Design review of a minibinder against a bacterial ACT domain-containing protein

The site on this bacterial ACT domain-containing protein posed a mixed chemical problem. A strand edge offered backbone groups in need of hydrogen-bond partners, while the neighbouring helix and loops presented nonpolar side chains interspersed with charged ones. A binder had to complement both kinds of surface without burying unpaired polar groups.

Target sequence: MVSLNSARTVEAHLSNTSQTAAPVSASTSPSTGRDDLPTFCYGVHGHVDPGLIPRVLEMVAKRGLVPTAFHAVQSHNAQQVPELTIDMQVDGLNPMTAEVMAEAMRQIPCVSDVYFSARRRSQ

Starting binder, 91 residues: QREREFELEDYLIFDGSNNIVFLESMAQILRREIKEYQKRLKELEKNPGYDKEEAEWIRQMIKILKKVLKIAEKKLKKAKKKEKKSFFFHF

The structures were computed, and every verdict on binding rests on a calculated score for the interface, with no experiment behind it.

In the starting model, binder Tyr11 and Ile13 formed backbone hydrogen bonds with the target strand from Phe70 to Gln74. The binder's second helix lay over target Pro50 and Pro54, and its third met target Leu57, Ala61 and Val66. A script chose the swaps, all in the binder. Each mutant was built from and compared with the reference, meaning the best design up to that point.

Mutant 1. Glu3 to Gln, in the first helix, made no appreciable difference to the score. The glutamate had only grazed target Arg121, and the glutamine found no lasting partner, so this peripheral charge seemed to contribute little. The starting design remained the reference.

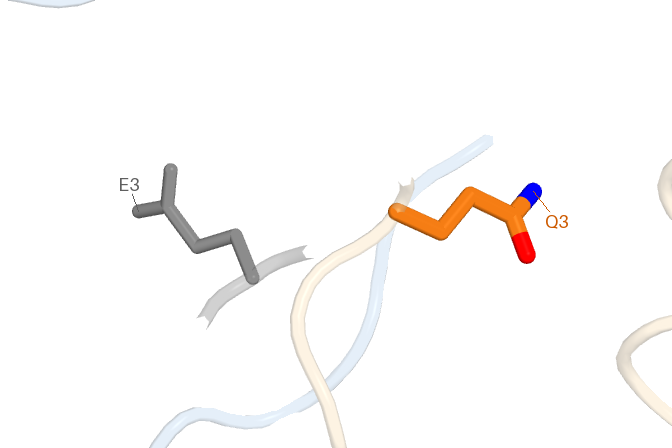
Glu3 to Gln, with no target residue near enough to draw; close-ups show the old side chain in gray, the new in orange and target residues in blue. Dashes in these pictures mark polar contacts in a single prediction; the text counts only contacts that most of the models share.

Mutant 2. Ile13 to His, in the binder's strand, was predicted to be tolerated, without gain. Histidine kept the backbone hydrogen bond to target Gln74 but lost the one to Ala72. The position was engaging the target through its main chain, which may explain why a quite different side chain passed. The swap was not kept.

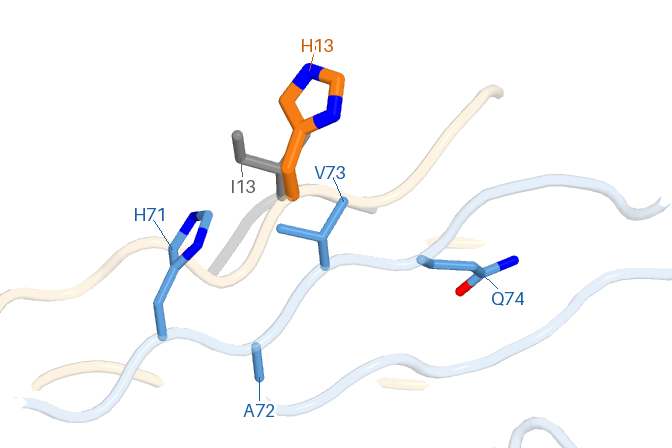
Ile13 to His beside target His71, Ala72, Val73 and Gln74.

Mutant 3. With Asp10 to Leu and Gln60 to Ile, the binder was more likely to bind, by the model. Asp10 in the first helix had lacked a regular partner, whereas leucine brushed target Ile53, Phe70 and Ala72. In the third helix, position 60 moved from target Val66 to Ala61 and Gly64. Both swaps put hydrocarbon beside largely nonpolar surface, a plausible source of the gain, although their shares could not be separated. This mutant became the reference.

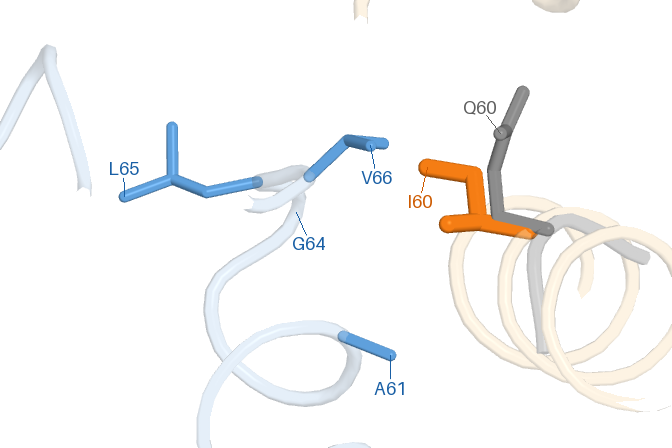
Gln60 to Ile near target Ala61, Gly64, Leu65 and Val66.

Mutant 4. Ser25 to Phe together with Leu65 to Met was inferior by the score. In the second helix, the new ring touched target Pro50, as serine had, and reached nothing more. In the third, methionine gave up the leucine's contact with target Pro54. Either unproductive bulk or that lost contact could have been responsible, and both swaps were dropped.

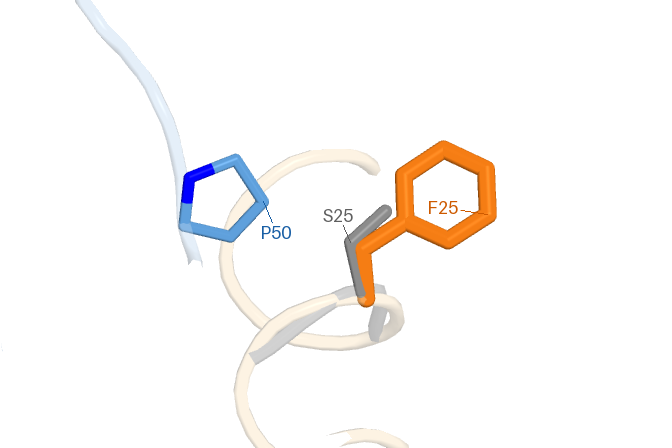
Ser25 to Phe next to target Pro50.

Mutant 5. Met26 to Ile and Ile64 to Lys were, as a pair, predicted to be severely damaging. The model could no longer place the binder reliably, so there were no new contacts to interpret. Met26 had rested on target Pro50 and Ile53, and Ile64 on target Leu57 and Val66. A charge on that nonpolar patch was a likely liability, but the branched residue at 26 may also have fitted poorly.

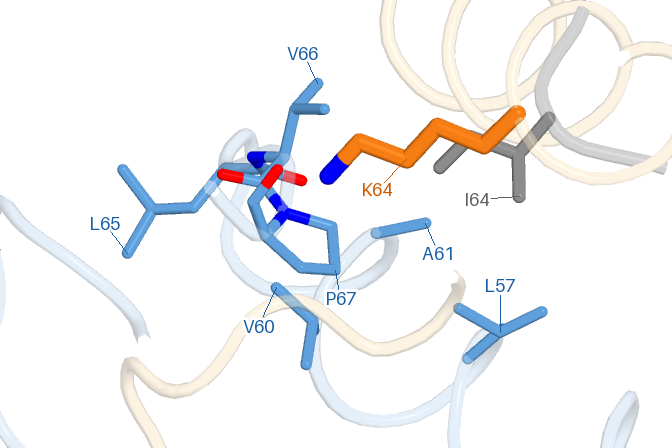
Ile64 to Lys, overlaid on the earlier pose, with target Leu57, Ala61 and Val66 among the neighbours.

Mutant 6. Glu9 to Lys and Glu56 to Ala had a neutral predicted effect. Position 9, in the first helix, kept its backbone hydrogen bond to target Phe70 despite the charge reversal. Position 56, in the third, had no persistent target contact in either form. Neither acidic side chain appeared necessary, and the reference stood.

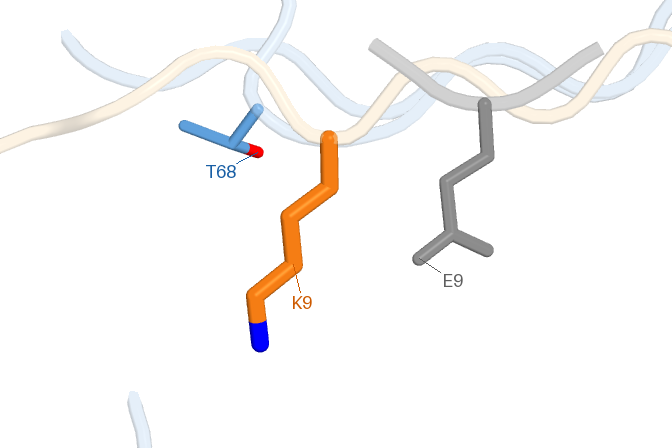
Glu9 to Lys near target Thr68.

Mutant 7. Phe6 to Trp, combined with Met61 to Gln, left the binder far less likely to bind, by the model, and no dependable complex emerged. Phe6 had leaned on target Val66, while Met61 had spanned Pro54, Leu57, Glu58 and Ala61 on the target helix. Burying a polar amide in the methionine's place could have been costly, though the larger ring at 6 could not be excluded as the cause.

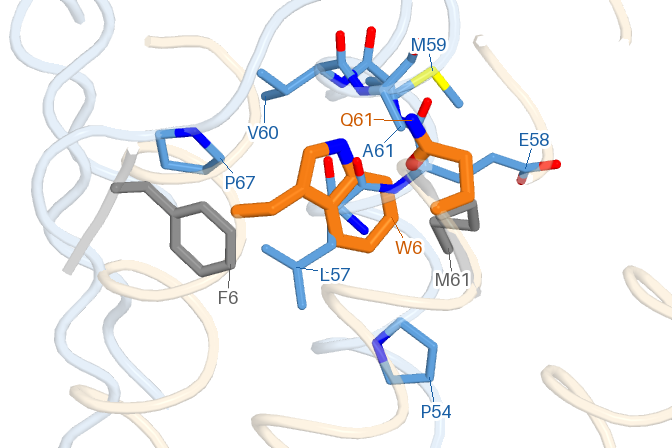
Phe6 to Trp and Met61 to Gln, overlaid on the earlier pose, with target residues including Pro54, Leu57, Glu58, Ala61 and Pro67.

Mutant 8. For Phe14 to Ile, the predicted effect was strongly negative. This strand phenylalanine had lain against target Gln74, and with isoleucine the binder's placement became uncertain. That contact alone hardly explained so large a loss. The ring may also have supported the binder's own fold, in a way that a shorter, branched side chain could not.

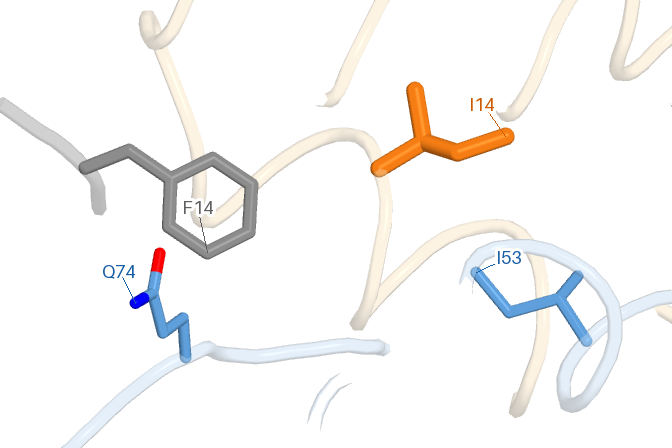
Phe14 to Ile, overlaid on the earlier pose, near target Ile53 and Gln74.

Mutant 9. Ser17 to Phe, in the loop after the binder's strand, proved superior by the score. Serine had made no sustained contact, but the ring settled among target Ile53, Ala72, Val73, Gln74 and Leu84. The binder also repositioned: Ile13 gained a backbone hydrogen bond to target Phe70 as Glu9 lost its own, Leu12 reached Phe70, and Phe14 left Gln74. Filling a mostly hydrophobic recess probably drove the improvement, and this mutant became the reference.

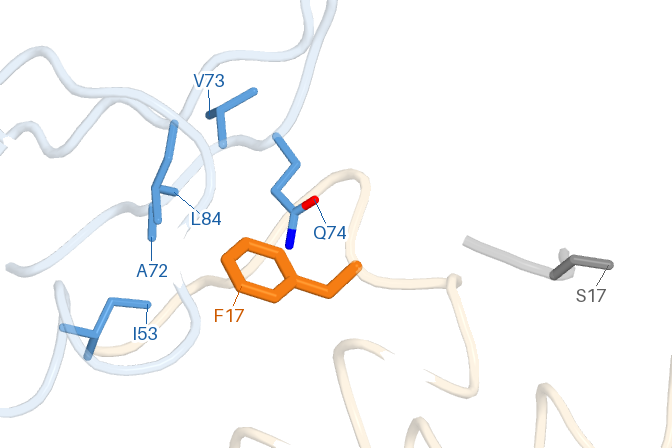
Ser17 to Phe among target Ile53, Ala72, Val73, Gln74 and Leu84.

Mutant 10. Leu12 to Gly with Glu33 to Asp was predicted to be damaging. Glycine lost the leucine's contact with target Phe70, the binder moved, and the backbone bonds from Tyr11 and Ile13 to Phe70 disappeared. Position 33, in the second helix, only skimmed target Pro54 in either form. This pointed toward the glycine, which tends to destabilize strands, although it was not tested alone.

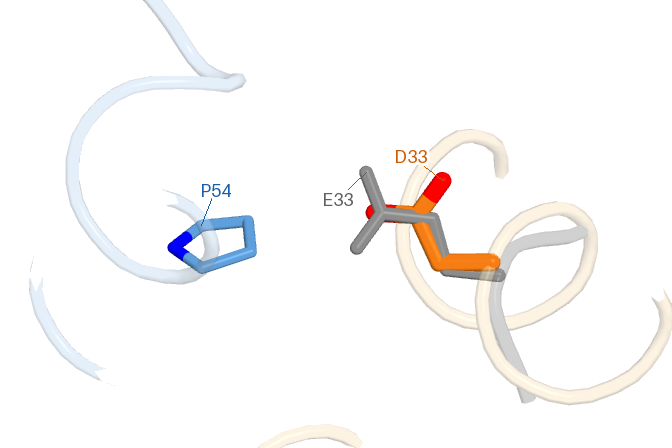
Glu33 to Asp beside target Pro54.

Mutant 11. Leu8 to Phe, in the first helix, left the binder about as likely to bind, by the model. The ring made fuller contact with target Val66, while binder Phe14 lost touch with target Ala72. The two effects may have cancelled, and Leu8 stayed.

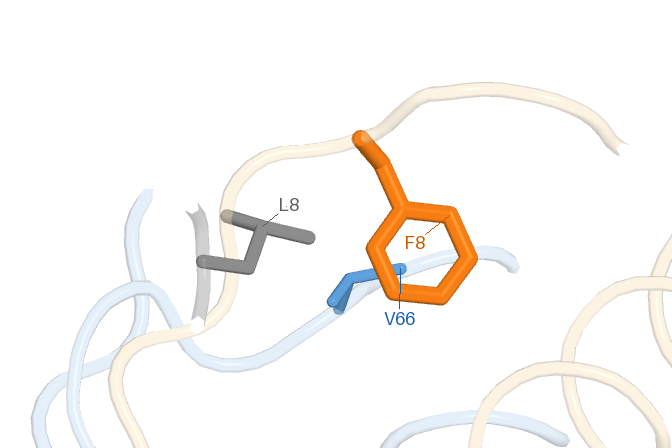
Leu8 to Phe against target Val66.

Mutant 12. Lys52 to Glu and Ile64 to Met, both in the third helix, scored level with the reference and were not adopted. Position 52 stayed clear of the target. Methionine at 64 retained target Leu57 and exchanged Val66 for Ala61, suggesting that this patch accepted nonpolar side chains of different shapes.

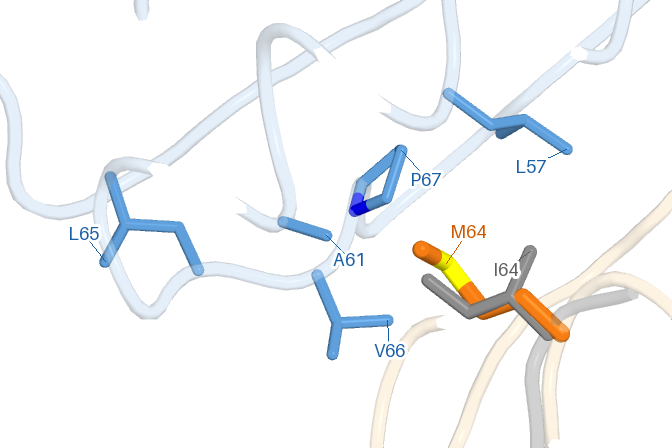
Ile64 to Met near target Leu57, Ala61 and Val66.

Mutant 13. Ile13 to Val plus Phe22 to Leu was predicted to be tolerated but no better. Valine preserved the backbone bonds to target Phe70 and Ala72 and the contact with His71. Leucine, in the second helix, still covered target Val48, Pro50 and Gln74, missing only Asp49. Smaller hydrophobic residues apparently sufficed, and the reference was unchanged.

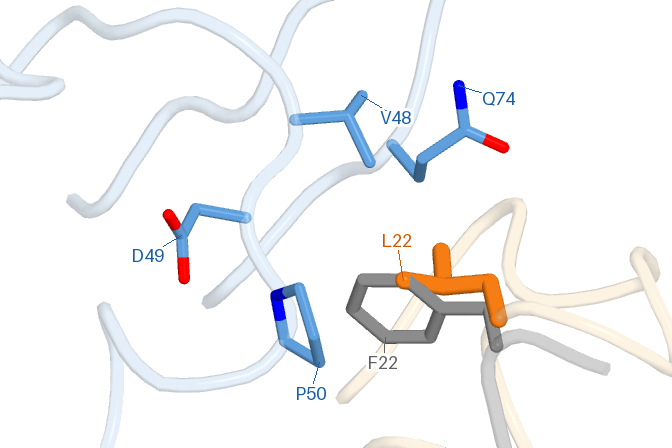
Phe22 to Leu with target Val48, Asp49, Pro50 and Gln74.

Mutant 14. Phe22 to Lys was markedly inferior by the score. Lysine kept only target Gln74, abandoning Val48, Asp49 and Pro50, and binder Asp15 lost its backbone bond to Gln74. New contacts elsewhere, including binder Tyr37 with target Arg55, did not compensate. Despite the nearby aspartate, this part of the target seemed to need nonpolar cover.

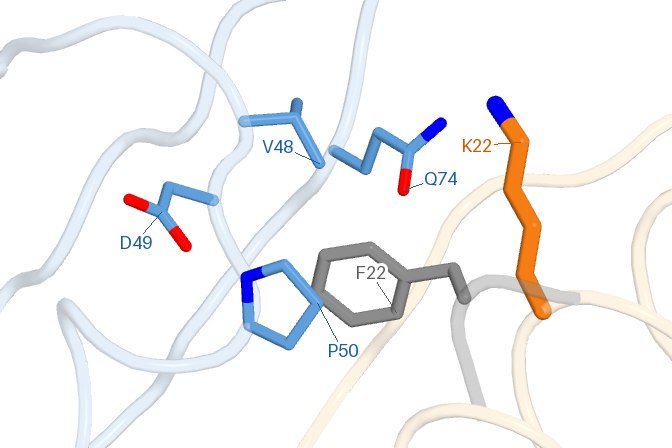
Phe22 to Lys with target Val48, Asp49, Pro50 and Gln74.

Mutant 15. Trp57 to Leu and Ile60 to Met, in the third helix, had a large negative predicted effect. Tryptophan had covered target Ala61 and Lys62, but leucine met Gly64 instead, and position 60 slid to target Val66. In the displaced binder, Met61 left target Leu57 and Glu58, Tyr37 lost its hydrogen bond to Glu58, and Glu33 came close to that same acid. Losing the broad indole may have unseated the helix, though the methionine could have contributed.

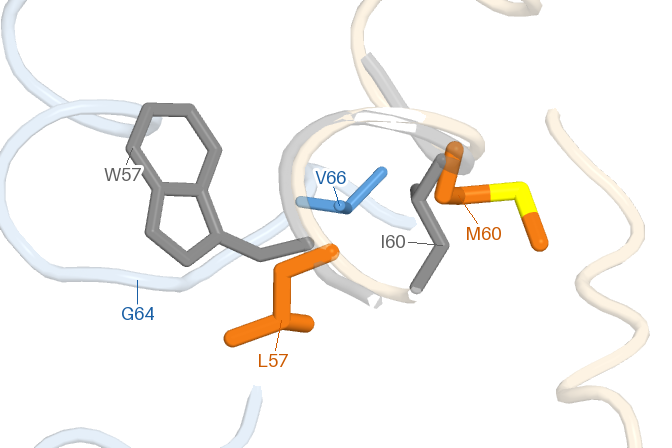
Trp57 to Leu and Ile60 to Met near target Gly64 and Val66.

Mutant 16. Carrying Phe22 to Trp and Trp57 to Glu, the binder was less likely to bind, by the model. Trp22 held target Val48, Asp49 and Pro50 and traded Gln74 for Ile53, whereas Glu57 made only glancing contact with target Ala61, Lys62 and Gly64. The binder shifted and lost its backbone bonds to target Phe70. Thinner cover at 57 was a plausible cause, but the added bulk at 22 could also have disturbed the strand.

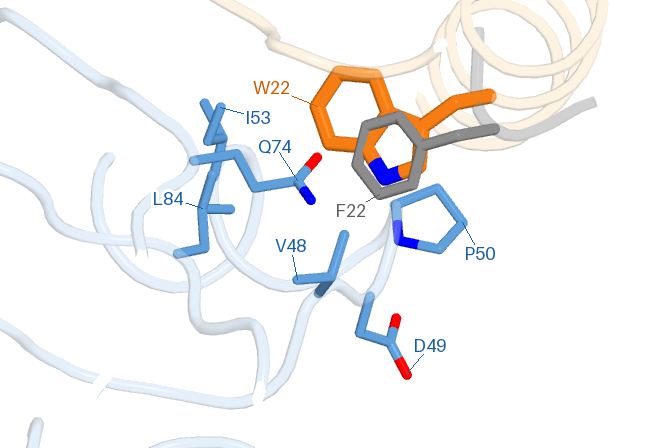
Phe22 to Trp with target Val48, Asp49, Pro50, Ile53, Gln74 and Leu84.

Mutant 17. Phe17 to Ile with Tyr37 to Asp came out inferior by the score. Isoleucine reached target Ala72 and Leu84 but no longer Ile53, Val73 or Gln74. Aspartate, in the second helix, lost the tyrosine's hydrogen bond to target Glu58. An underfilled recess and a missing hydrogen bond were both credible explanations.

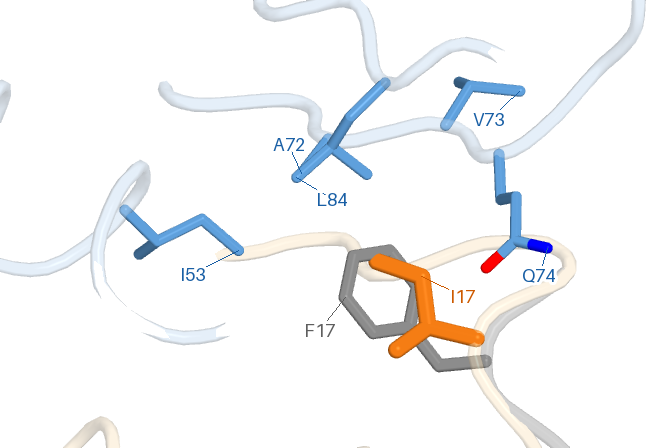
Phe17 to Ile among target Ile53, Ala72, Val73, Gln74 and Leu84.

Mutant 18. Phe22 to Leu, now with Ile60 to Leu, was predicted to be neither advantageous nor damaging. Leu22 held target Val48 and Pro50 while releasing Asp49 and Gln74, which suggested that the nonpolar pair mattered most. Leu60 kept target Ala61 and Gly64 and added Val66, with no net benefit. Neither swap was retained.

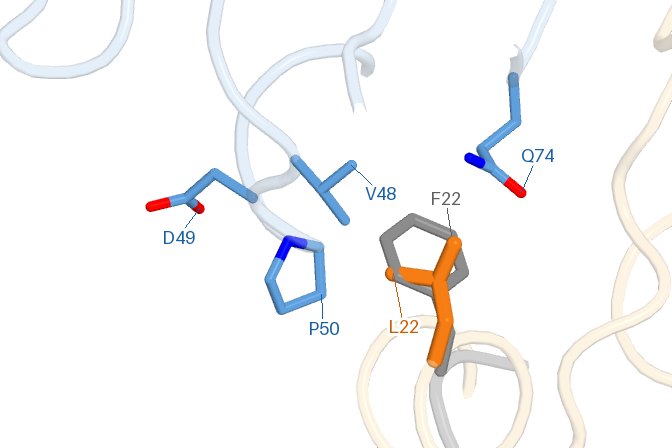
Phe22 to Leu beside target Val48, Asp49, Pro50 and Gln74.

Mutant 19. Trp57 to Gln was predicted to be damaging. Glutamine made only faint contact along target Ala61 to Gly64, binder Met61 lost target Leu57, and binder Glu33 approached the like-charged target Glu58. This lone swap showed that the tryptophan mattered to the prediction, probably because its broad ring covered the end of the target helix and steadied its neighbours.

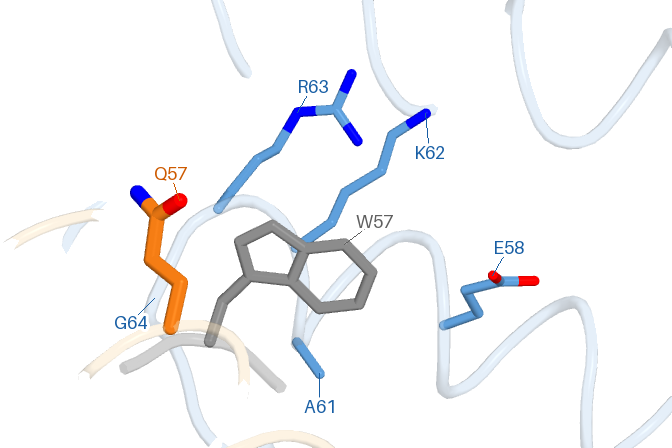
Trp57 to Gln near target Glu58, Ala61, Lys62, Arg63 and Gly64.

The best design overall was mutant 9, which carried Asp10 to Leu, Gln60 to Ile and Ser17 to Phe. It was superior to the start by the score, and its interface was predicted with confidence.

Final binder: QREREFELELYLIFDGFNNIVFLESMAQILRREIKEYQKRLKELEKNPGYDKEEAEWIRIMIKILKKVLKIAEKKLKKAKKKEKKSFFFHF

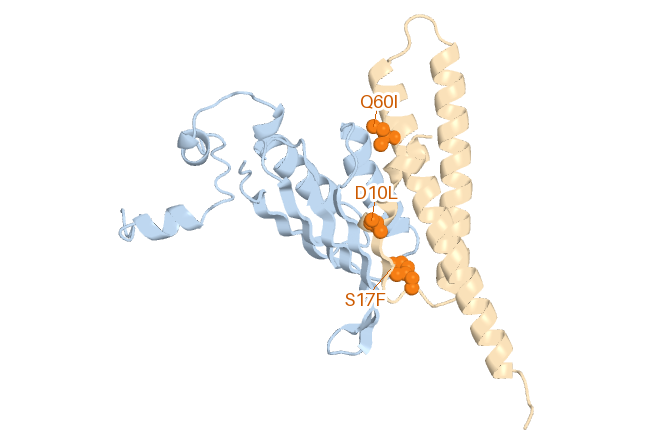
The final complex, with the target in pale blue, the binder in pale orange and side chains that differ from the start as orange spheres.

The predictions favored a binder that paired its backbone, through Tyr11, Ile13 and Asp15, with target Phe70, Ala72 and Gln74, and surrounded that pairing with hydrophobic side chains. Phenylalanine was favored at binder position 17, in the recess by target Ile53 and Leu84, and at 14, finally against target Ile53, Phe70 and Ala72. Position 22 needed nonpolar cover for target Val48 and Pro50, from phenylalanine or leucine. Position 57 did best with tryptophan over target Ala61 and Lys62.

On evidence from paired swaps, the predictions also favored isoleucine or leucine at binder position 60, methionine at 61, and isoleucine or methionine at 64, around target Leu57 and Ala61. The same qualification applied to keeping Leu10, Leu12, Met26 and Leu65, and the hydrogen bond from Tyr37 to target Glu58. The clearest things to avoid were lysine at 22, isoleucine at 14 and a smaller residue at 57. Glycine in the strand and polar or charged side chains at 61 or 64 were also suspect, while altering peripheral charges brought no predicted gain.